Designing a minibinder for a YdhG-like protein

The surface covered in this tutorial is built mostly from the strands and loops of a YdhG-like domain-containing protein from Aliicoccus persicus, and it mixes aromatic side chains with polar and charged ones. A 92-residue helical minibinder meets it mainly through its first and third helices. All structures and effects on binding here are computed, not measured, and may be mistaken.

Target sequence: MDINEYLDGYSETQQAFVQEIFDWISEKYPQLKQEVKWNQPMYTHEGTYIIAFSLSKAHMSVSPEFKGMDVFKDKIEAAGYTHSKMLFRIKYTDKVDYDLLSEMIEFNIEDKAGYTKFWRG

Starting binder sequence: MSKEEIQEDRERQLELSNEIKYEYTKAFNRLIKEEMDNNGLSLRAAKLAVFRKHADKWRREVRRRARKKGLSEESIGNSVDVLDQVIKDKLQ

Backbone model:
Amino acid sequence: MDINEYLDGYSETQQAFVQEIFDWISEKYPQLKQEVKWNQPMYTHEGTYIIAFSLSKAHMSVSPEFKGMDVFKDKIEAAGYTHSKMLFRIKYTDKVDYDLLSEMIEFNIEDKAGYTKFWRG
Amino acid sequence: MSKEEIQEDRERQLELSNEIKYEYTKAFNRLIKEEMDNNGLSLRAAKLAVFRKHADKWRREVRRRARKKGLSEESIGNSVDVLDQVIKDKLQ
Repeated sequence: MDINEYLDGYSETQQAFVQEIFDWISEKYPQLKQEVKWNQPMYTHEGTYIIAFSLSKAHMSVSPEFKGMDVFKDKIEAAGYTHSKMLFRIKYTDKVDYDLLSEMIEFNIEDKAGYTKFWRG
Repeated sequence: MSKEEIQEDRERQLELSNEIKYEYTKAFNRLIKEEMDNNGLSLRAAKLAVFRKHADKWRREVRRRARKKGLSEESIGNSVDVLDQVIKDKLQ
């Protein structure tokens, strides 16, 4: 399943929100592969998981793995996003903090440099 | 399922998937060390021993957790596939 097939069942608001963010990721980080695995859109780098998403009625959930959640907890809270242990939530009405997303993605790319297994070990 | 229920199901699956990979990677690492320390196994043999002793039990645990969280049958299957990816990563 590609991202367009995945999004086809979602509202116009959800599609527009996600498409803007995913276009930005793909443009800024052309080394990342956009995939849909286990009904979860994600970006991988050389076969390893970098960041994944899900779409709910009022928000997009984002998971940069536990280590990403742990490292960026204070910045996630400062951006005004709610979170659980494994994910944080950006409401469709929130301002998207692209600097935070950049920091998370770049952290995972660098911390997992040369890593070839799908999950962080 | 309504569209909203599918979306909530997928969010629960995303969270559970990340819990599964974190928790079972730690458990696998601990049990590998125990096999090596207690039974004198090489790293490769320890990995296989942990797999043989625990994989089916872990799959049943993941199914039970996913059902308790109210996930759909598709998302339960996906959650088990996430565990199987942990196992695949460790056996490499």

Each design makes one mutation in the binder and is compared with the reference, the best design up to that point. The starting binder is the first reference.

1. Problem: N78, in helix 3, rests against target W38. What does the extra methylene of N78Q do? Solution: The calculation favors neither version, so the reference stays. Q78 keeps the contact and adds a hydrogen bond to the W38 backbone, but binder E11 loses its bonds to target H59 and S61. The gains and losses may cancel.

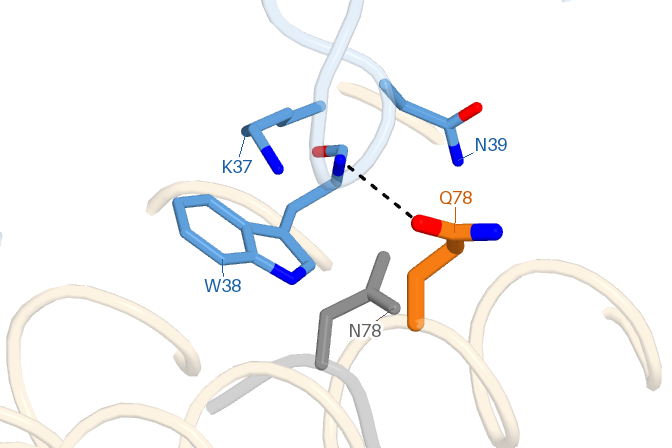
N78Q beside target K37, W38 and N39, with the old side chain in gray, the new one in orange and target residues in blue. Here and below, any dashes link polar atoms that lie close in one sampled model; the text follows the consensus of the predictions, so the two can differ.

2. Problem: N29, in helix 1, only grazes G121, the target's terminal residue. How does N29H compare? Solution: It is level by the score and is not kept. The histidine ring lies against G121, and binder K90 bonds to that residue's backbone. Chain ends are often mobile, which may limit the value of such contacts.

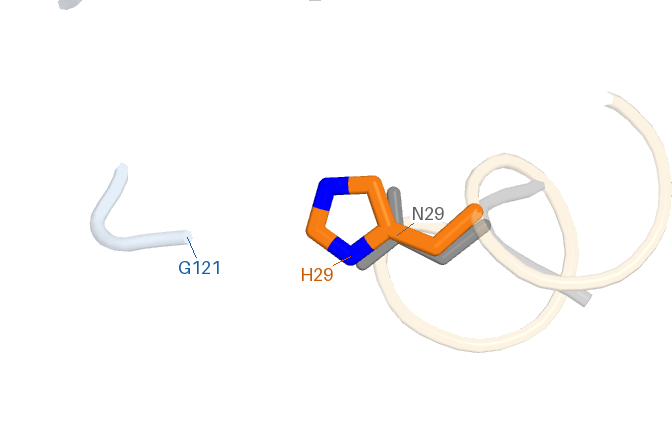
N29H beside target G121.

3. Problem: Q13, in helix 1, hydrogen-bonds to the backbone of target W38. What follows from Q13D, which brings a shorter, acidic side chain? Solution: The mutation is predicted to be tolerated, and the reference is unchanged. The W38 bond gives way to a backbone hydrogen bond with target Q40. Binder L14 gains contacts while E4 loses its salt bridge to target K57, suggesting an even trade.

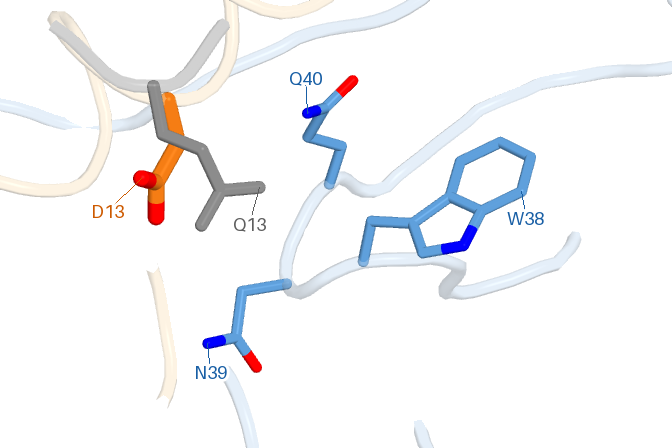
Q13D with target W38, N39 and Q40.

4. Problem: R63, in helix 2, has no lasting contact with the target. Does R63K matter? Solution: No effect on binding is expected, and arginine stays. Lysine also makes no consistent contact and carries the same charge, so the target probably sees little difference.

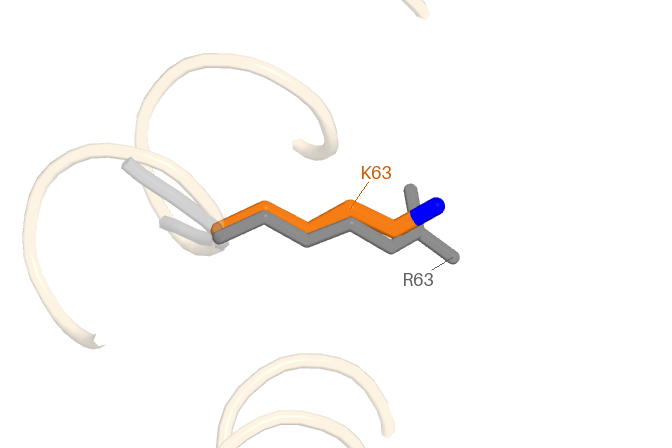
R63K, with no target residue near enough to be drawn.

5. Problem: K3, near the start of helix 1, brushes target G9. What happens with K3R? Solution: The score does not separate the two, and the mutation is set aside. Arginine hydrogen-bonds to the G9 backbone, but a bond at the rim may be little better than one to water.

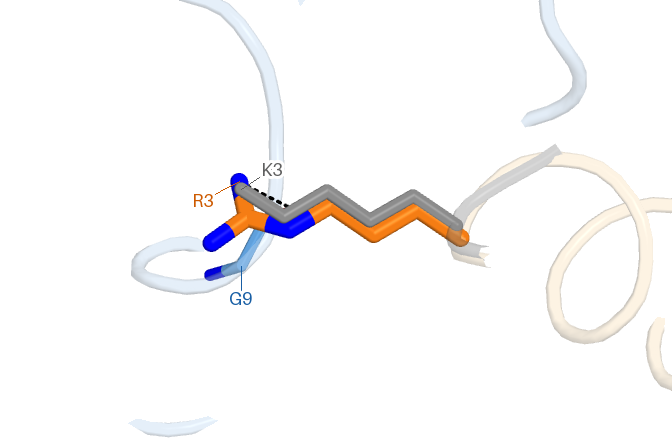
K3R next to target G9.

6. Problem: E11, in helix 1, hydrogen-bonds to target S56, H59 and S61 and forms a salt bridge with R89. How does the uncharged E11N fare? Solution: It is predicted to be neutral, so glutamate remains. N11 bonds to target S54 and S61, with no salt bridge. A smaller network may suffice because an amide costs less to remove from water than a carboxylate.

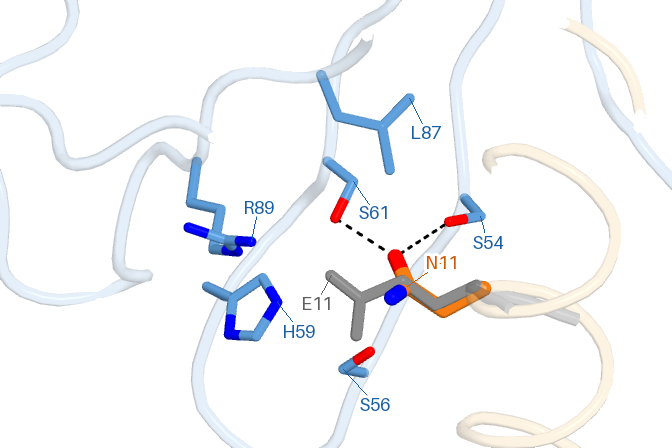
E11N among target S54, S56, H59, S61, L87 and R89.

7. Problem: E15, in helix 1, bonds to target S84 and leans on M86. What is the effect of E15N? Solution: It is expected neither to help nor to hurt, and is not adopted. Asparagine preserves the S84 bond and touches target L87 instead of M86. A serine hydroxyl can pair with either side chain, so the charge seems dispensable.

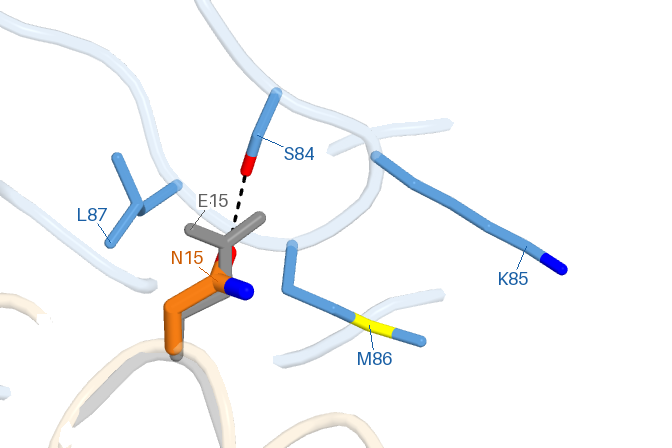
E15N with target S84, K85, M86 and L87.

8. Problem: D81, in helix 3, makes only a glancing contact with target W38. What does an aromatic ring do here, in D81F? Solution: The calculation shows no preference, and the reference holds. F81 does settle against W38, a chemically reasonable pairing. Binder N78, V82 and Q85 already touch that tryptophan, perhaps leaving little to gain.

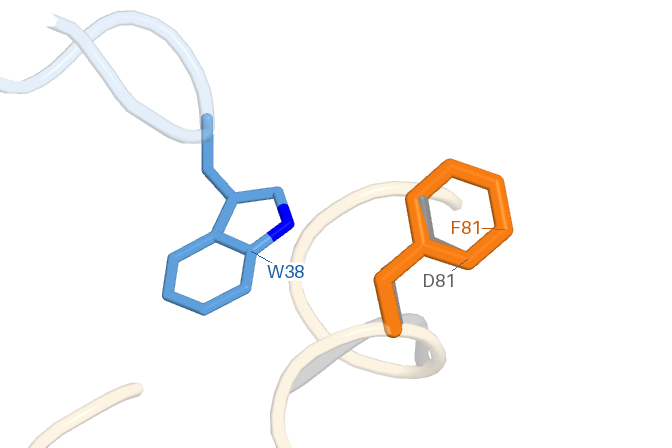
D81F beside target W38.

9. Problem: N18, midway along helix 1, hydrogen-bonds to target S63 and touches M86. What comes of lengthening it with N18Q? Solution: This mutation is predicted to improve binding, and the design becomes the reference. Q18 now bonds to target Y49 while lying against S63 and M86. Elsewhere, binder D81 closes onto target W38, and L14 leaves S63. The extra methylene probably lets the amide reach the tyrosine while the rest of the side chain covers nearby surface.

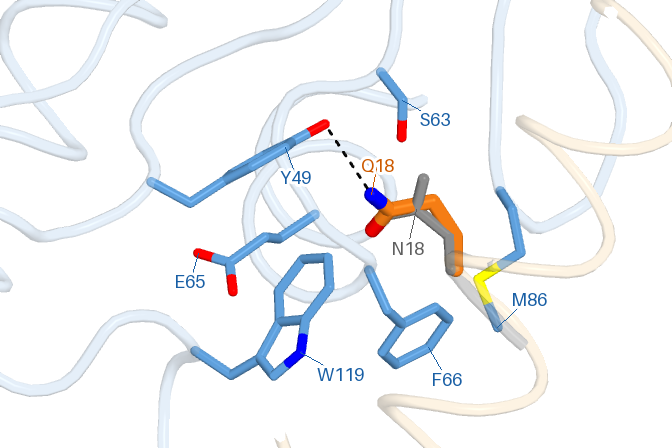
N18Q with target Y49, S63, E65, F66, M86 and W119.

10. Problem: In the reference, now carrying N18Q, E19 of helix 1 lies against target M86. How does E19T perform? Solution: It is tolerated in the prediction but not carried forward. The shorter threonine hardly reaches M86. Binder Q18 and Y22 also contact that methionine, which may make the contribution from position 19 minor.

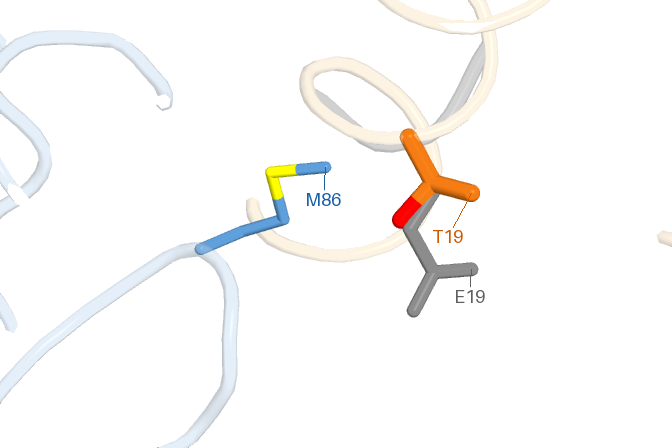
E19T near target M86.

11. Problem: L14, in helix 1, sits against target Q40, F53 and L87. What does the much larger side chain of L14W do? Solution: The design is neither superior nor inferior by the score, so leucine stays. Tryptophan keeps those partners and adds target A52, S54, S61 and S63. However, binder E11 loses its links to target H59, S61 and R89. The wider coverage may be offset by disturbing this polar neighbor.

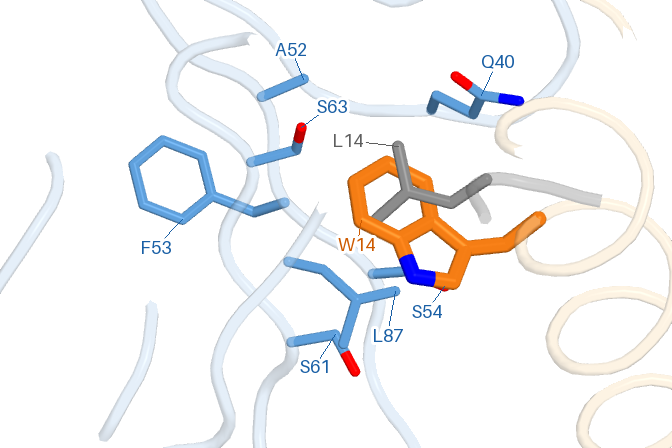
L14W against target Q40, A52, F53, S54, S61, S63 and L87.

12. Problem: E4, early in helix 1, forms a salt bridge with target K57. What happens when E4N removes the charge? Solution: Predicted binding is about the same, and the reference is retained. N4 scarcely meets K57, while binder Q7 gains contact with target S56. Water and dissolved ions screen charge pairs at an interface's edge, so this one may be worth little.

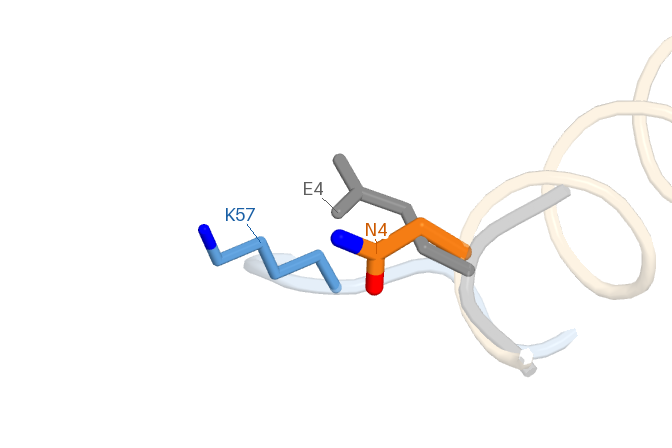
E4N near target K57.

13. Problem: V82, in helix 3, touches target W38 and W119 and has a backbone hydrogen bond with W119. How does V82W fare beside these two rings? Solution: It is disfavored by the calculation and is dropped. W82 keeps the same contacts, and binder Q18 and N78 each gain a hydrogen bond. Further along helix 3, though, Q85, D89 and Q92 lose side-by-side contact with target W38, F118 and K117, respectively. The bulky indole probably holds this end of the helix away from the target.

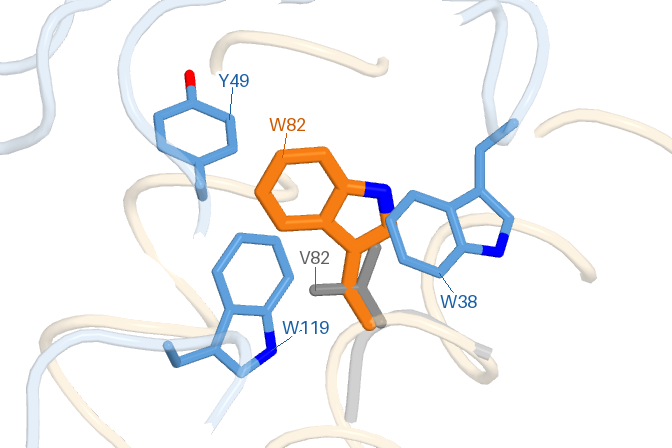
V82W with target W38, Y49 and W119.

14. Problem: Q18 bonds to target Y49 and rests on S63 and M86. What does the longer, positive side chain of Q18R bring? Solution: The two are comparable by the score, and glutamine is kept. Arginine bonds to target Q40 and Y49 and touches M86 and W119, while binder R10, Q13 and L14 each lose a contact. Both glutamine and arginine reach Y49, supporting the idea that length and hydrogen bonding matter more here than charge.

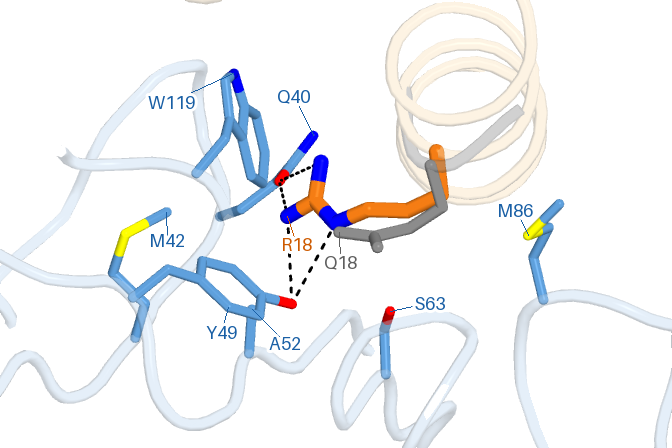
Q18R among target Q40, M42, Y49, A52, S63, M86 and W119.

15. Problem: Y22, in helix 1, lies against target F66 and M86. What does removing its hydroxyl with Y22F do? Solution: The calculation is indifferent, so tyrosine remains. Phenylalanine keeps both contacts. The hydroxyl made no bond to the target, which likely explains why it can be spared.

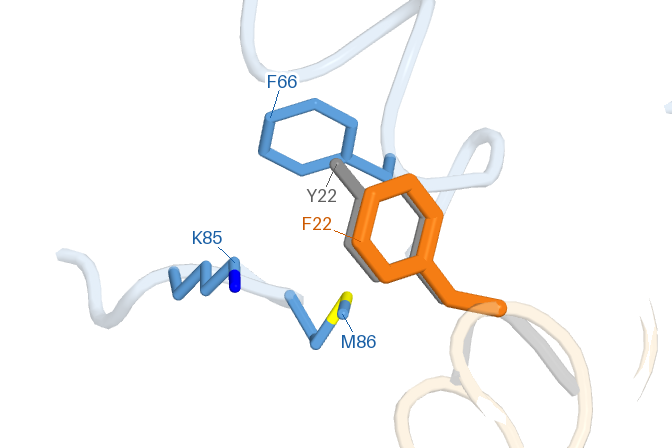
Y22F with target F66, K85 and M86.

16. Problem: E19 still leans on target M86. How does E19D, which shortens it but keeps the charge, compare? Solution: No change in binding is predicted, and the reference stands. Aspartate, like threonine, makes only faint contact with M86. Together the two variants suggest that neither length nor charge matters much here.

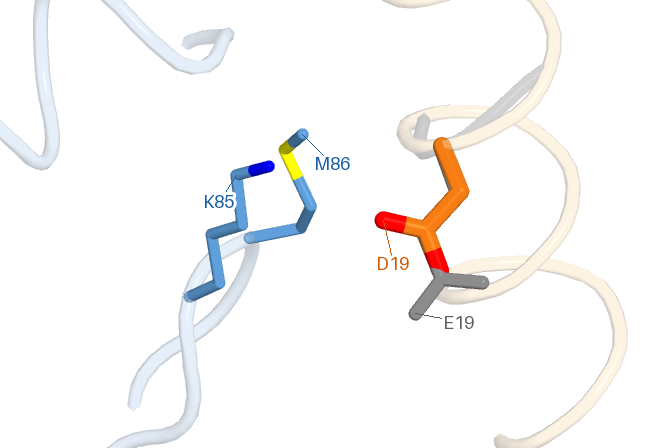
E19D near target K85 and M86.

17. Problem: The ring of Y22 covers part of target F66 and M86. What results from replacing it with a small branched side chain, in Y22V? Solution: This is predicted to be tolerated, though it is not adopted. Valine only skims both residues, and binder V82 loses its backbone bond to target W119. Binder Q7 and L14 pick up contacts that may compensate, but the ring itself appears not to be essential.

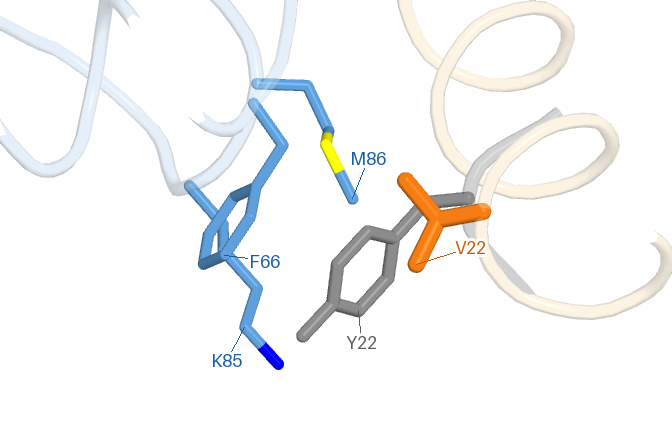
Y22V with target F66, K85 and M86.

18. Problem: K21, in helix 1, forms a salt bridge with target E65 and lies against W119. What is the effect of the uncharged K21Q? Solution: It is predicted to be advantageous, and this design becomes the reference. Q21 keeps the W119 contact and gives up E65, while binder Q7 and L14 gain contact with target S56 and S61. These contacts do not clearly explain the result. Possibly the salt bridge never repaid the cost of partly burying a charge, or the lysine was repelled by nearby target R120.

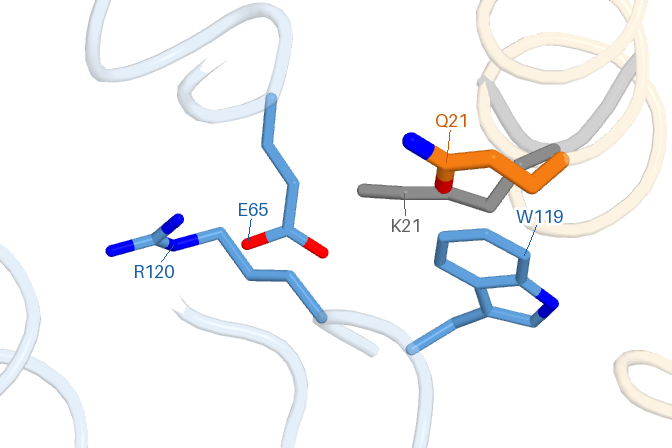
K21Q with target E65, W119 and R120.

The best design overall is N18Q/K21Q. It is far superior to the starting binder by the score, and its interface is modelled with confidence.

Final binder sequence: MSKEEIQEDRERQLELSQEIQYEYTKAFNRLIKEEMDNNGLSLRAAKLAVFRKHADKWRREVRRRARKKGLSEESIGNSVDVLDQVIKDKLQ

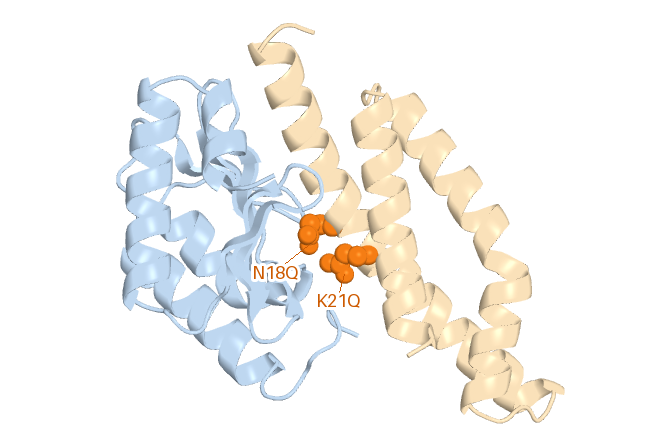
The whole final complex, with the target in pale blue, the binder in pale orange and the side chains that differ from the start as orange spheres.

What does this target want from a binder? The predictions favor a long hydrogen-bonding side chain at binder position 18, glutamine or arginine, that reaches target Y49 and touches M86. At position 21 they favor neutral glutamine over lysine beside target W119. At position 82 they favor compact valine over tryptophan, apparently so that binder Q85, V86 and D89 can stay close to the patch formed by target W38 and K117 to W119.

The rest of the modelled interface rests largely on helix 1. Position 14 carries a hydrophobic side chain against target F53 and L87, positions 11 and 15 offer acids or amides to the target's serines, and position 22 accepts a ring or a valine near target F66. Binder Q7 and R10 add hydrogen bonds but were never varied.

The predictions argue against a bulky ring at position 82 and against keeping a salt bridge for its own sake. They also give no reason to enlarge positions 3, 29, 78 or 81 merely to add a contact.